# A minibinder against a Chloroflexota DNA starvation/stationary phase protection protein

The target is the DNA starvation/stationary phase protection protein of a Chloroflexota bacterium.

Target sequence: MTADARAKVASALQKSLVHVLDLSLQAKQAHWNIYGPNFRSLHLQLDEVVNDARAYADLLAERMLALGVPAAAQAGDIARDSDLPPLPDGELRDEEVVRLMIERLSQAAAVARRAMDEVEDDLASQDILIDVVKGLEKHLWMFQAQQQR

Starting binder: VSDEARRDLDAFFRELARRSGSTDDFPELARETAEYFRRNPEALEDPEMRRAFRAGLDELMAEIYRRRR

Folding the sequences together gives this model.
């Protein structure tokens, strides 16, 4: 793989990296601030999102390093480059958390899907992004089910 | 998790797997999952049931993505 090809693939991975890290930060903040009748189950689900998003970040960053490109994941990088809308300030009603997480999971999954197309000639990077998309869509499914119950 | 609860959960995921062909089916599958949670709230609240449900969901997602590949 040429240096230009490695840089293109790493750029796609970097975009997904900042989105899953932002997702982890927002899920943790919602986990702290959620209230309402469905608090207990959503509180657990939000921490599962945090843990899984951190695992996705490790996969993405490790692949970037294997391509010879350092990961950029400080708070300033995330704030600048993530397109996820910030959470509202303060305490969050459980129904609102469900809606907010559906939106953010959908957007993070869409970023990872676009990255899959951009890296299609690098099967190792594509396999990682497929795993990330699968995990995000699993969580999206869980929140959608809780919205409809 | 009792044997009865395990069999019920396995039957639920077998039915979803039979009816799903792609990620385009997720809205319908989410509606069916919502009905399952209404009938079985312990799947959201009991630690053993949550783990069993998550394992079934992981397996179903793997099946759906395998079909797509």
């Amino acid at each position: 793989m040429t240096a230009d090809a490695r840089a293109k693939v790493a750029s796609a991975l970097q975009k997904s990296l900042v989105h899953v890290l932002d997702l982890s930060l927002q899920a943790k903040q919602a986990h702290w601030n959620i209230y309402g009748p469905n608090f207990r189950s959503l509180h657990l689900q939000l921490d599962e999102v945090v843990n899984d998003a951190r695992a996705y970040a490790d996969l993405l960053a490790e692949r970037m390093l294997a391509l010879g490109v350092p990961a950029a994941a400080q708070a300033g990088d995330i704030a600048r480059d993530s397109d996820l809308p910030p959470l509202p300030d303060g305490e969050l009603r459980d129904e609102e958390v469900v809606r907010l997480m559906i939106e953010r999971l959908s957007q993070a999954a869409a970023v990872a899907r676009r990255a899959m197309d951009e890296v299609e000639d690098d099967l190792a990077s594509q396999d990682i992004l497929i795993d990330v998309v699968k995990g995000l869509e699993k969580h999206l499914w869980m929140f959608q089910a809780q919205q409809q119950r | 998790v009792s044997d009865e609860a395990r069999r019920d959960l396995d039957a639920f995921f077998r039915e979803l797997a039979r009816r799903s062909g792609s990620t385009d089916d997720f809205p319908e599958l989410a509606r069916e999952t919502a009905e399952y949670f209404r009938r079985n709230p312990e799947a959201l609240e009991d630690p053993e049931m949550r783990r069993a449900f998550r394992a079934g969901l992981d397996e179903l997602m793997a099946e759906i993505y395998r079909r797509r590949r």

All structures and shifts in binding described here come from computation, and none has been measured.

## Binder helices 2 to 4 and the target's C-terminal end

The first design is R31E+L57H+A62G. Binder R31, in helix 2, rests against target Q148. In helix 4, L57 lies on target K138, W141 and M142, and A62 grazes K134. Predicted affinity is far lower than at the start, and no reliable complex emerges. A polar histidine in that greasy patch is a likely culprit, though glycine could also weaken the helix.

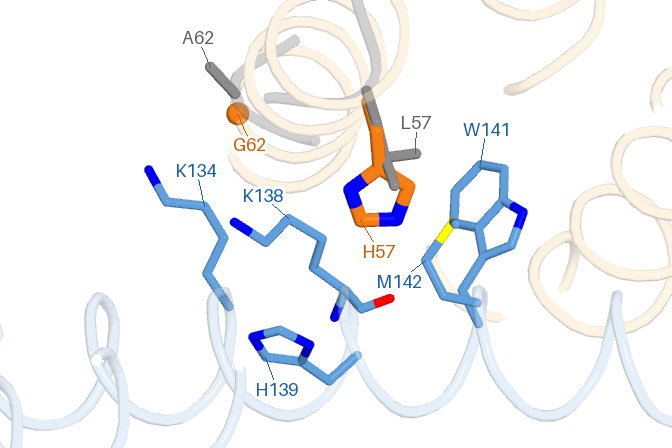
L57H and A62G laid onto the earlier pose near target K134, K138, W141 and M142, with old side chains gray, new ones orange and target residues blue. Throughout, dashed lines are the polar contacts of just the one model drawn; a bond that most other predictions lack is treated as absent in the text.

Next comes L44Q+D58E. Binder L44, in helix 3, leans on target Q146 and R149, while D58 forms a salt bridge with target K138. With these changes, computed affinity falls steeply and the binder finds no convincing position. Glutamate keeps the charge, so the cause may be its extra length or the missing leucine.

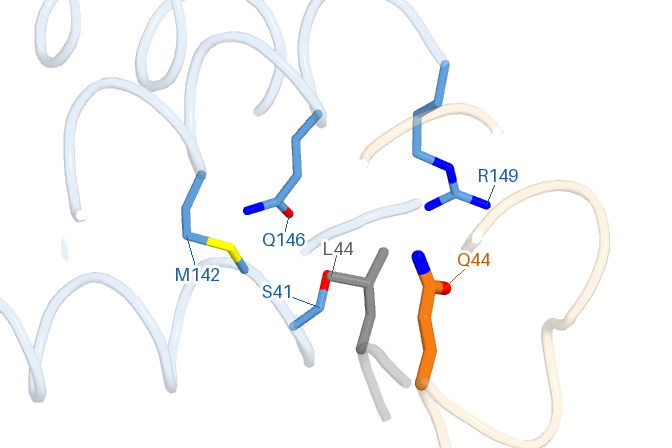
L44Q laid onto the earlier pose near target S41, M142, Q146 and R149.

A34E replaces a helix 2 alanine tucked against target A145, Q148 and R149. The predicted verdict is much worse, with no trustworthy pose. Although R149 offers a positive partner, there is probably too little room for glutamate.

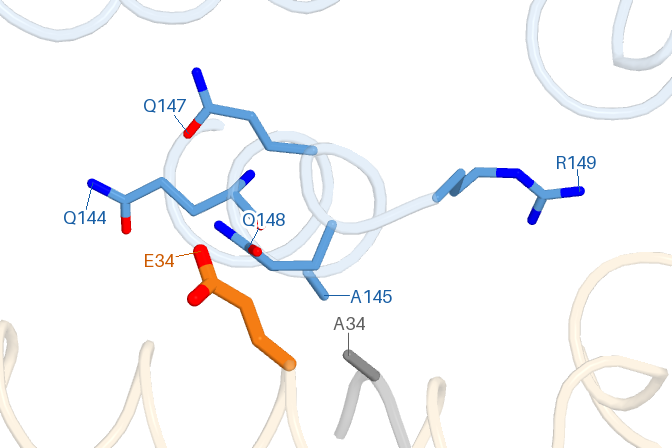
A34E beside target Q144, A145, Q148 and R149.

In A30Q+R31F+L57F, binder A30 starts out brushing target W141, Q144, A145 and Q148, R31 meets Q148, and L57 sits on the W141 patch. Relative to the working design, still the starting sequence, the trio is predicted to strongly disfavor complex formation. No dependable pose results. Extra bulk at 30 or 57 could hold the helices apart.

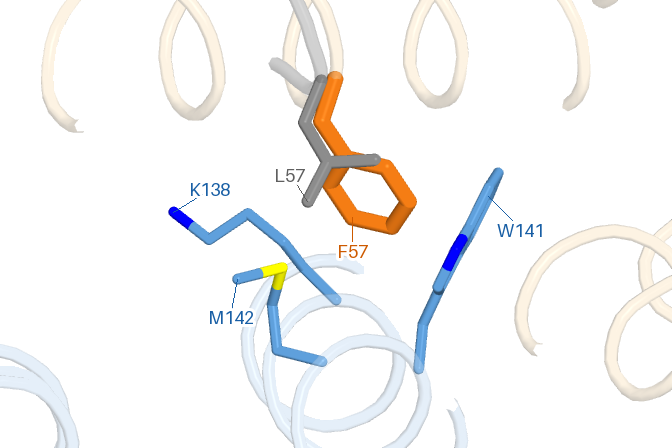
L57F laid onto the earlier pose against target K138, W141 and M142.

## The face opposite target E48

R54Y changes a helix 4 arginine that pairs with target E48 but also lies near the positive K138. Modelled engagement of the target stays about the same, and the change is not kept. Tyrosine hydrogen-bonds to E48 and touches M142. These contacts, with relief from repulsion, may just offset the lost salt bridge.

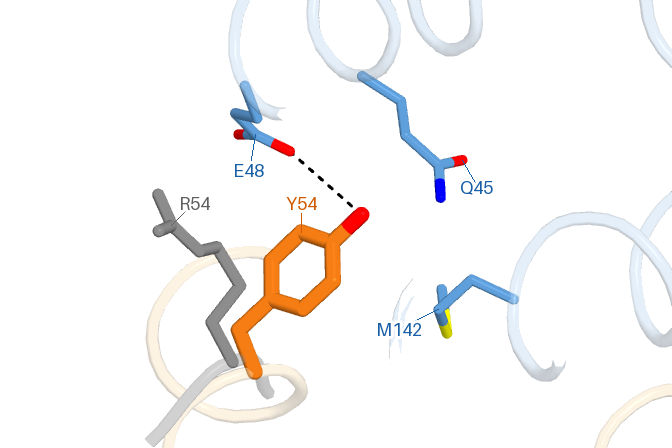
R54Y with target Q45, E48 and M142.

R50E+L60R alters two more helix 4 residues: R50 lies along target L44 and pairs with E48, and L60 touches target W141. Think of the pair as a large downgrade to predicted binding. The complex is no longer well defined, plausibly because one acid now faces another and a charge replaces a hydrophobic contact.

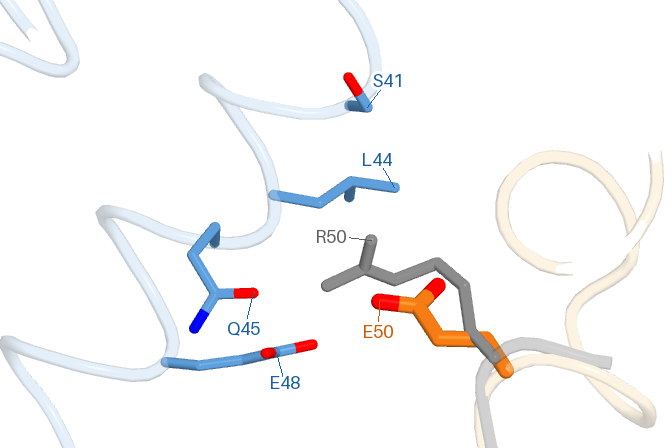
R50E laid onto the earlier pose near target S41, L44, Q45 and E48.

## The binder's C-terminus

R68Y replaces an arginine at the end of helix 4, close to the like charge of target R113. This variant has higher predicted affinity and becomes the working design. Tyrosine settles against target I130, and binder R69 gains a salt bridge with target D131. Trading repulsion for hydrophobic contact likely explains the gain.

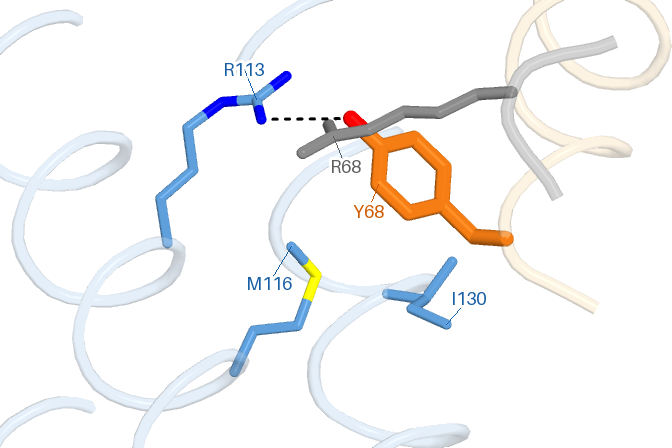
R68Y near target R113, M116 and I130, with the old binder laid onto the new pose.

A5E+E28D+Y68R changes two binder residues with no lasting target contact, along with the tyrosine on I130. Expected affinity falls, so Y68 stays. The restored arginine has no steady partner, and binder R69 loses its hold on target D127, I130 and D131. The reversal at 68 could account for this, though the other changes may contribute.

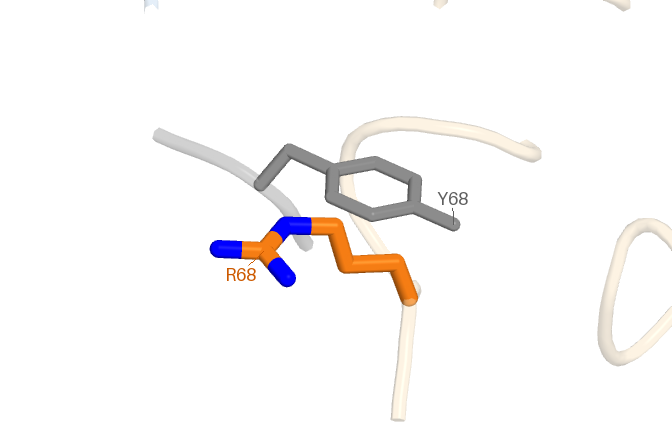
Y68R, with the old binder laid onto the new pose and no target residue near enough to draw.

## Around target K134, K138 and W141

In R31A+R54Q, binder R31 by now only skims target Q148, and R54 still pairs with E48. The computed call is better, and both changes are carried forward. A31 makes no regular contact, Q54 hydrogen-bonds to both target E48 and K138, and binder R50 gains a hydrogen bond to target Q45. Glutamine can donate to an acid and accept from a lysine, a double role the tyrosine did not show. That may be the advantage, but R31A could share the credit.

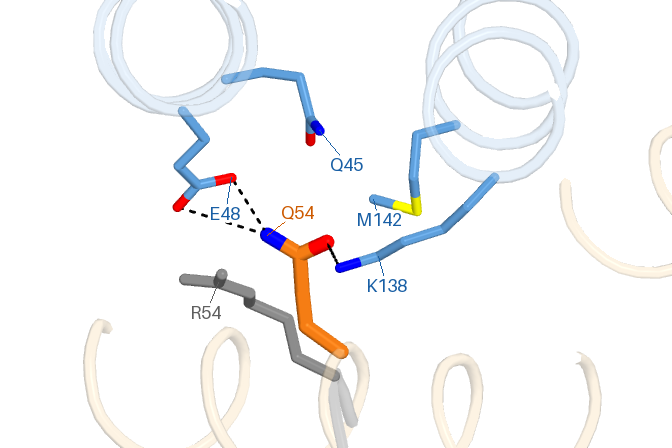
R54Q among target Q45, E48, K138 and M142.

L29A trims a helix 2 leucine that rests on target W141. Against the working design, it is predicted to make complex formation much less favorable. Alanine still reaches W141, and binder Q54 and Y68 pick up target M142 and M116. However, binder T33 and A34 lose target A145, and F37 loses M142. The leucine's bulk appears to seat the rest of helix 2.

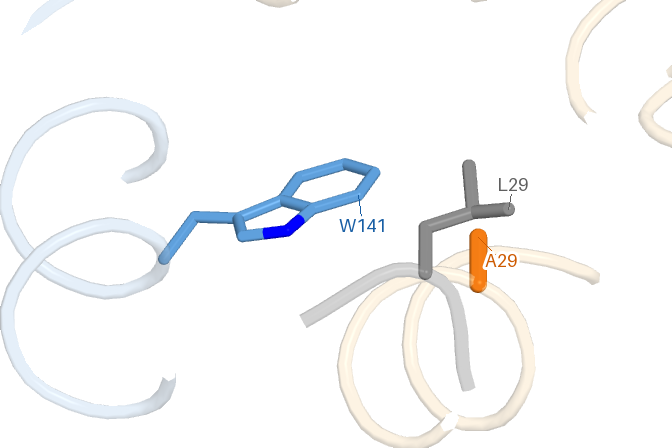
L29A next to target W141.

L44R+D58W+R69G changes the binder's leucine on target Q146, its aspartate paired with K138, and its terminal arginine on D127 and I130. Predicted engagement wanes sharply, leaving no credible pose. Two salt bridges are forfeited and a new arginine may be repelled by target R149, but these effects cannot be separated.

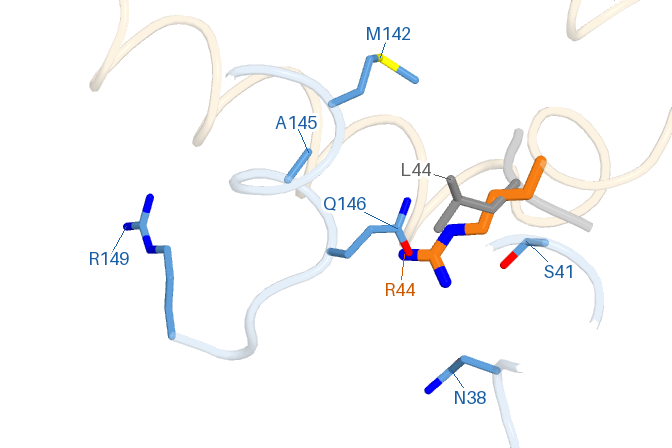
L44R near target S41, M142, Q146 and R149.

In R6Y+G56Q+A62D, binder R6 and G56 have no consistent target contact, and A62 just reaches target K134. The set is a predicted upgrade to binding and becomes the working design. D62 forms a salt bridge with K134, while binder Q54 and Y68 gain contact with target K138 and I130, respectively. The new charge pair is the most direct explanation. Y6 and Q56 stay off the target, though replacing glycine could steady helix 4.

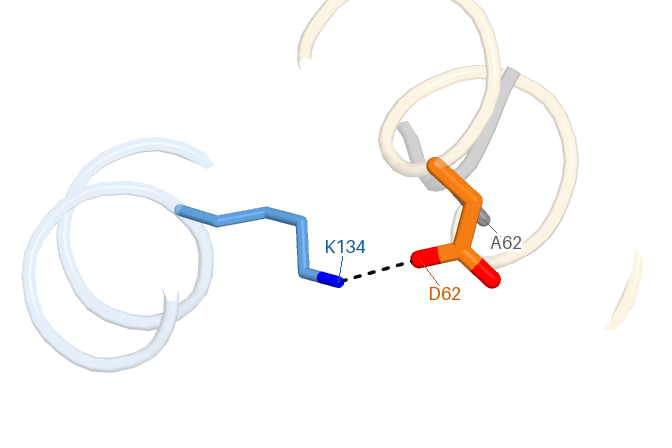
A62D with target K134.

## The binder's scaffold and helix 4 contacts

A5S+A17T+E32F changes binder residues in helices 1 and 2, none in steady touch with the target. The variant's computed affinity is far lower, and its placement is uncertain. The contacts do not explain this, although serine and threonine favor helices less than alanine does.

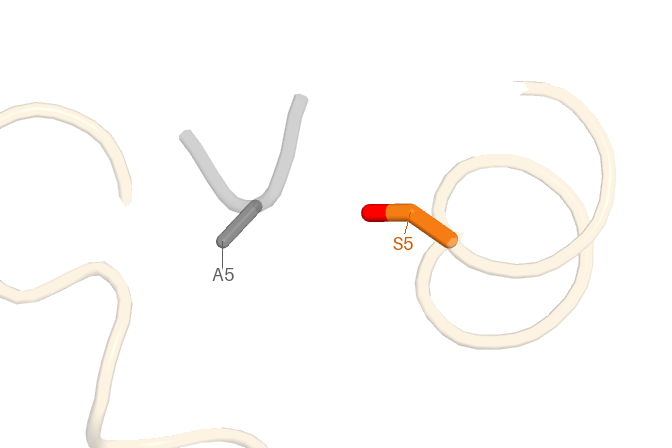
A5S laid onto the earlier pose, with no target residue close enough to show.

R50H replaces the arginine spanning target L44, Q45 and E48. With this change, predicted affinity drops, and arginine is retained. Histidine touches all three and keeps the Q45 hydrogen bond, but makes no salt bridge. Binder Q54 trades its hydrogen bond with E48 for one with Q45, and both Q54 and D58 lose packing against target K138. Arginine's reach and charge probably hold this network together.

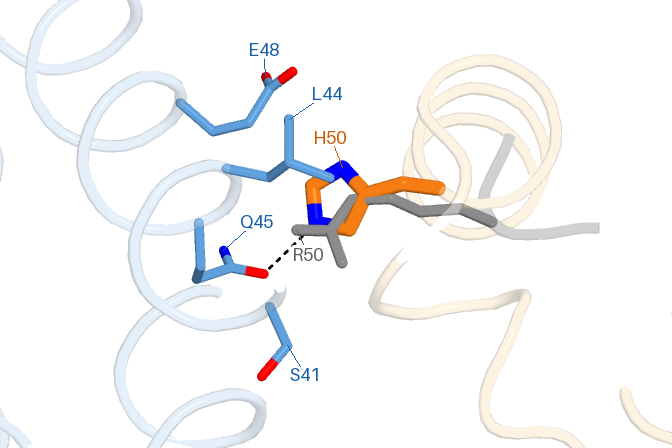
R50H with target S41, L44, Q45 and E48.

D3E+L29A combines a change at a helix 1 position off the interface with trimming the leucine on target W141. The prediction comes out much worse, without a settled pose. L29A did badly alone, so D3E need not be at fault.

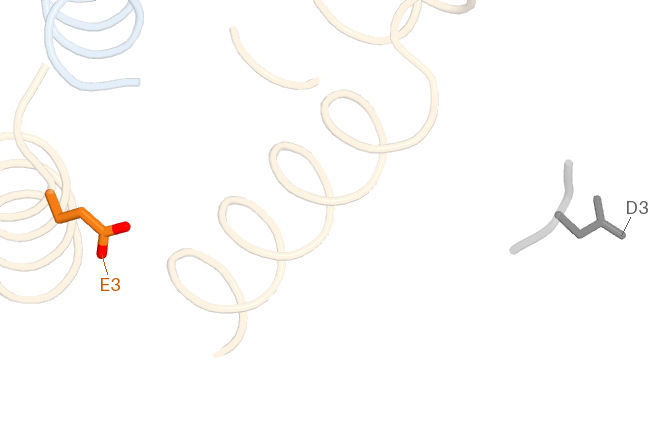
D3E laid onto the earlier pose, with no target residue within drawing range.

G21R+R39E+M49Y changes binder residues in a loop, helix 2 and helix 4, all without persistent target contacts. Relative to the working design, it is expected to strongly disfavor the complex. The new side chains also stay clear of the target, and binder R69 loses a hydrogen bond to the backbone of target D127. That seems too little to explain the drop, and the binder's own fold may be affected.

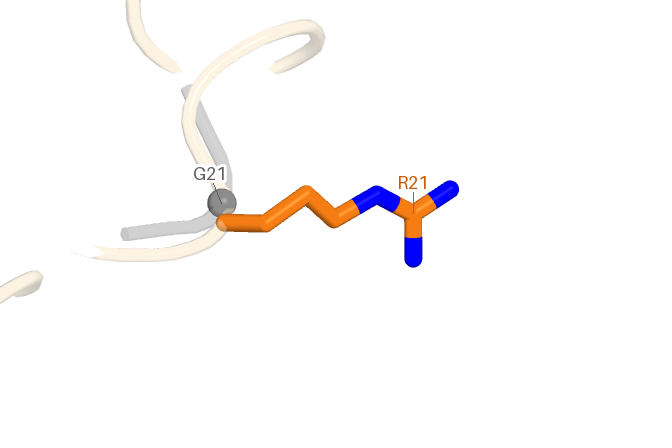
G21R, with no target residue near enough to appear.

L29A+F53I+Y68K changes the binder residues lying on target W141, M142 and I130, respectively. Modelled engagement weakens greatly. A29 and I53 keep their partners, but K68 leaves I130 and sits near the like charge of target R113. Binder Q54, D58 and M61 also lose packing against K138. L29A could suffice for the loss, with lysine perhaps adding repulsion.

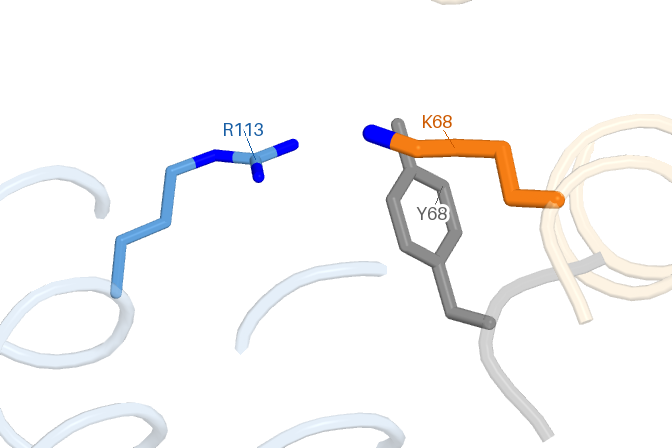
Y68K near target R113, with the old binder laid onto the new pose.

In L29F+T33F+Y65Q, binder L29 and T33 both touch target W141, with T33 also hydrogen-bonding to it and meeting A145. Y65 hydrogen-bonds to target R113 and E137 and lies across V133 and K134. Count this as a major downgrade in predicted binding, with no clear pose. Two phenylalanines may crowd W141, and glutamine probably cannot match the tyrosine's reach and flat surface.

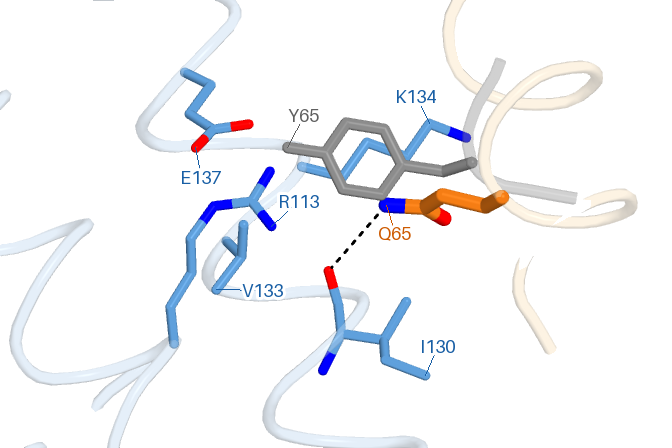
Y65Q among target R113, I130, V133, K134 and E137.

## What the target wants

The best design carries R6Y+R31A+R54Q+G56Q+A62D+R68Y. It is predicted to bind far better than the starting binder, with a confidently modelled interface.

Final binder: VSDEAYRDLDAFFRELARRSGSTDDFPELAAETAEYFRRNPEALEDPEMRRAFQAQLDELMDEIYRRYR

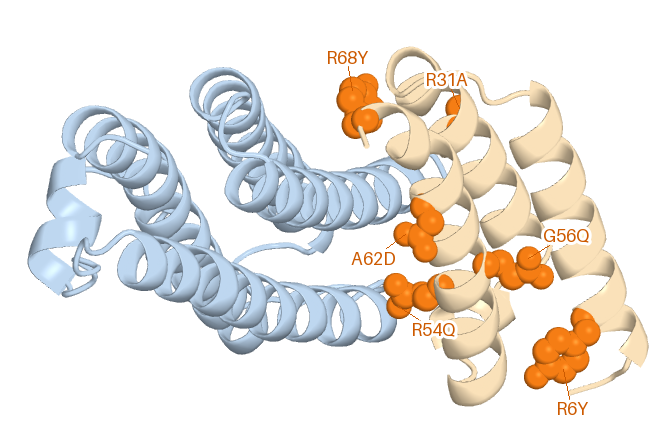
The whole final complex, with the target pale blue, the binder pale orange and side chains that differ from the start as orange spheres.

The predictions favor a close-fitting hydrophobic center on target W141 and M142, supplied by binder L16, F26, L29, F37, F53, L57, L60 and M61. Small residues at binder 30, 33 and 34 suit the close approach to W141 and A145, with T33 adding a hydrogen bond. Binder R38 and L44 cover the target's C-terminal end.

Around that center, they favor matched polar partners: arginine at binder 50 for target E48, glutamine at 54 between E48 and K138, and aspartates at 58 and 62 for K138 and K134. Tyrosines suit binder 65 and 68, the first bonding to target R113 and E137 and the second covering I130, while R69 meets D127 and D131.

The clearest things to avoid, each tested alone, are alanine at 29, glutamate at 34, histidine at 50 and arginine at 68. Charge or extra bulk around W141 also looks unfavorable, though that evidence comes from combined changes. Even positions off the interface deserve care, since changing them can sharply lower predicted binding.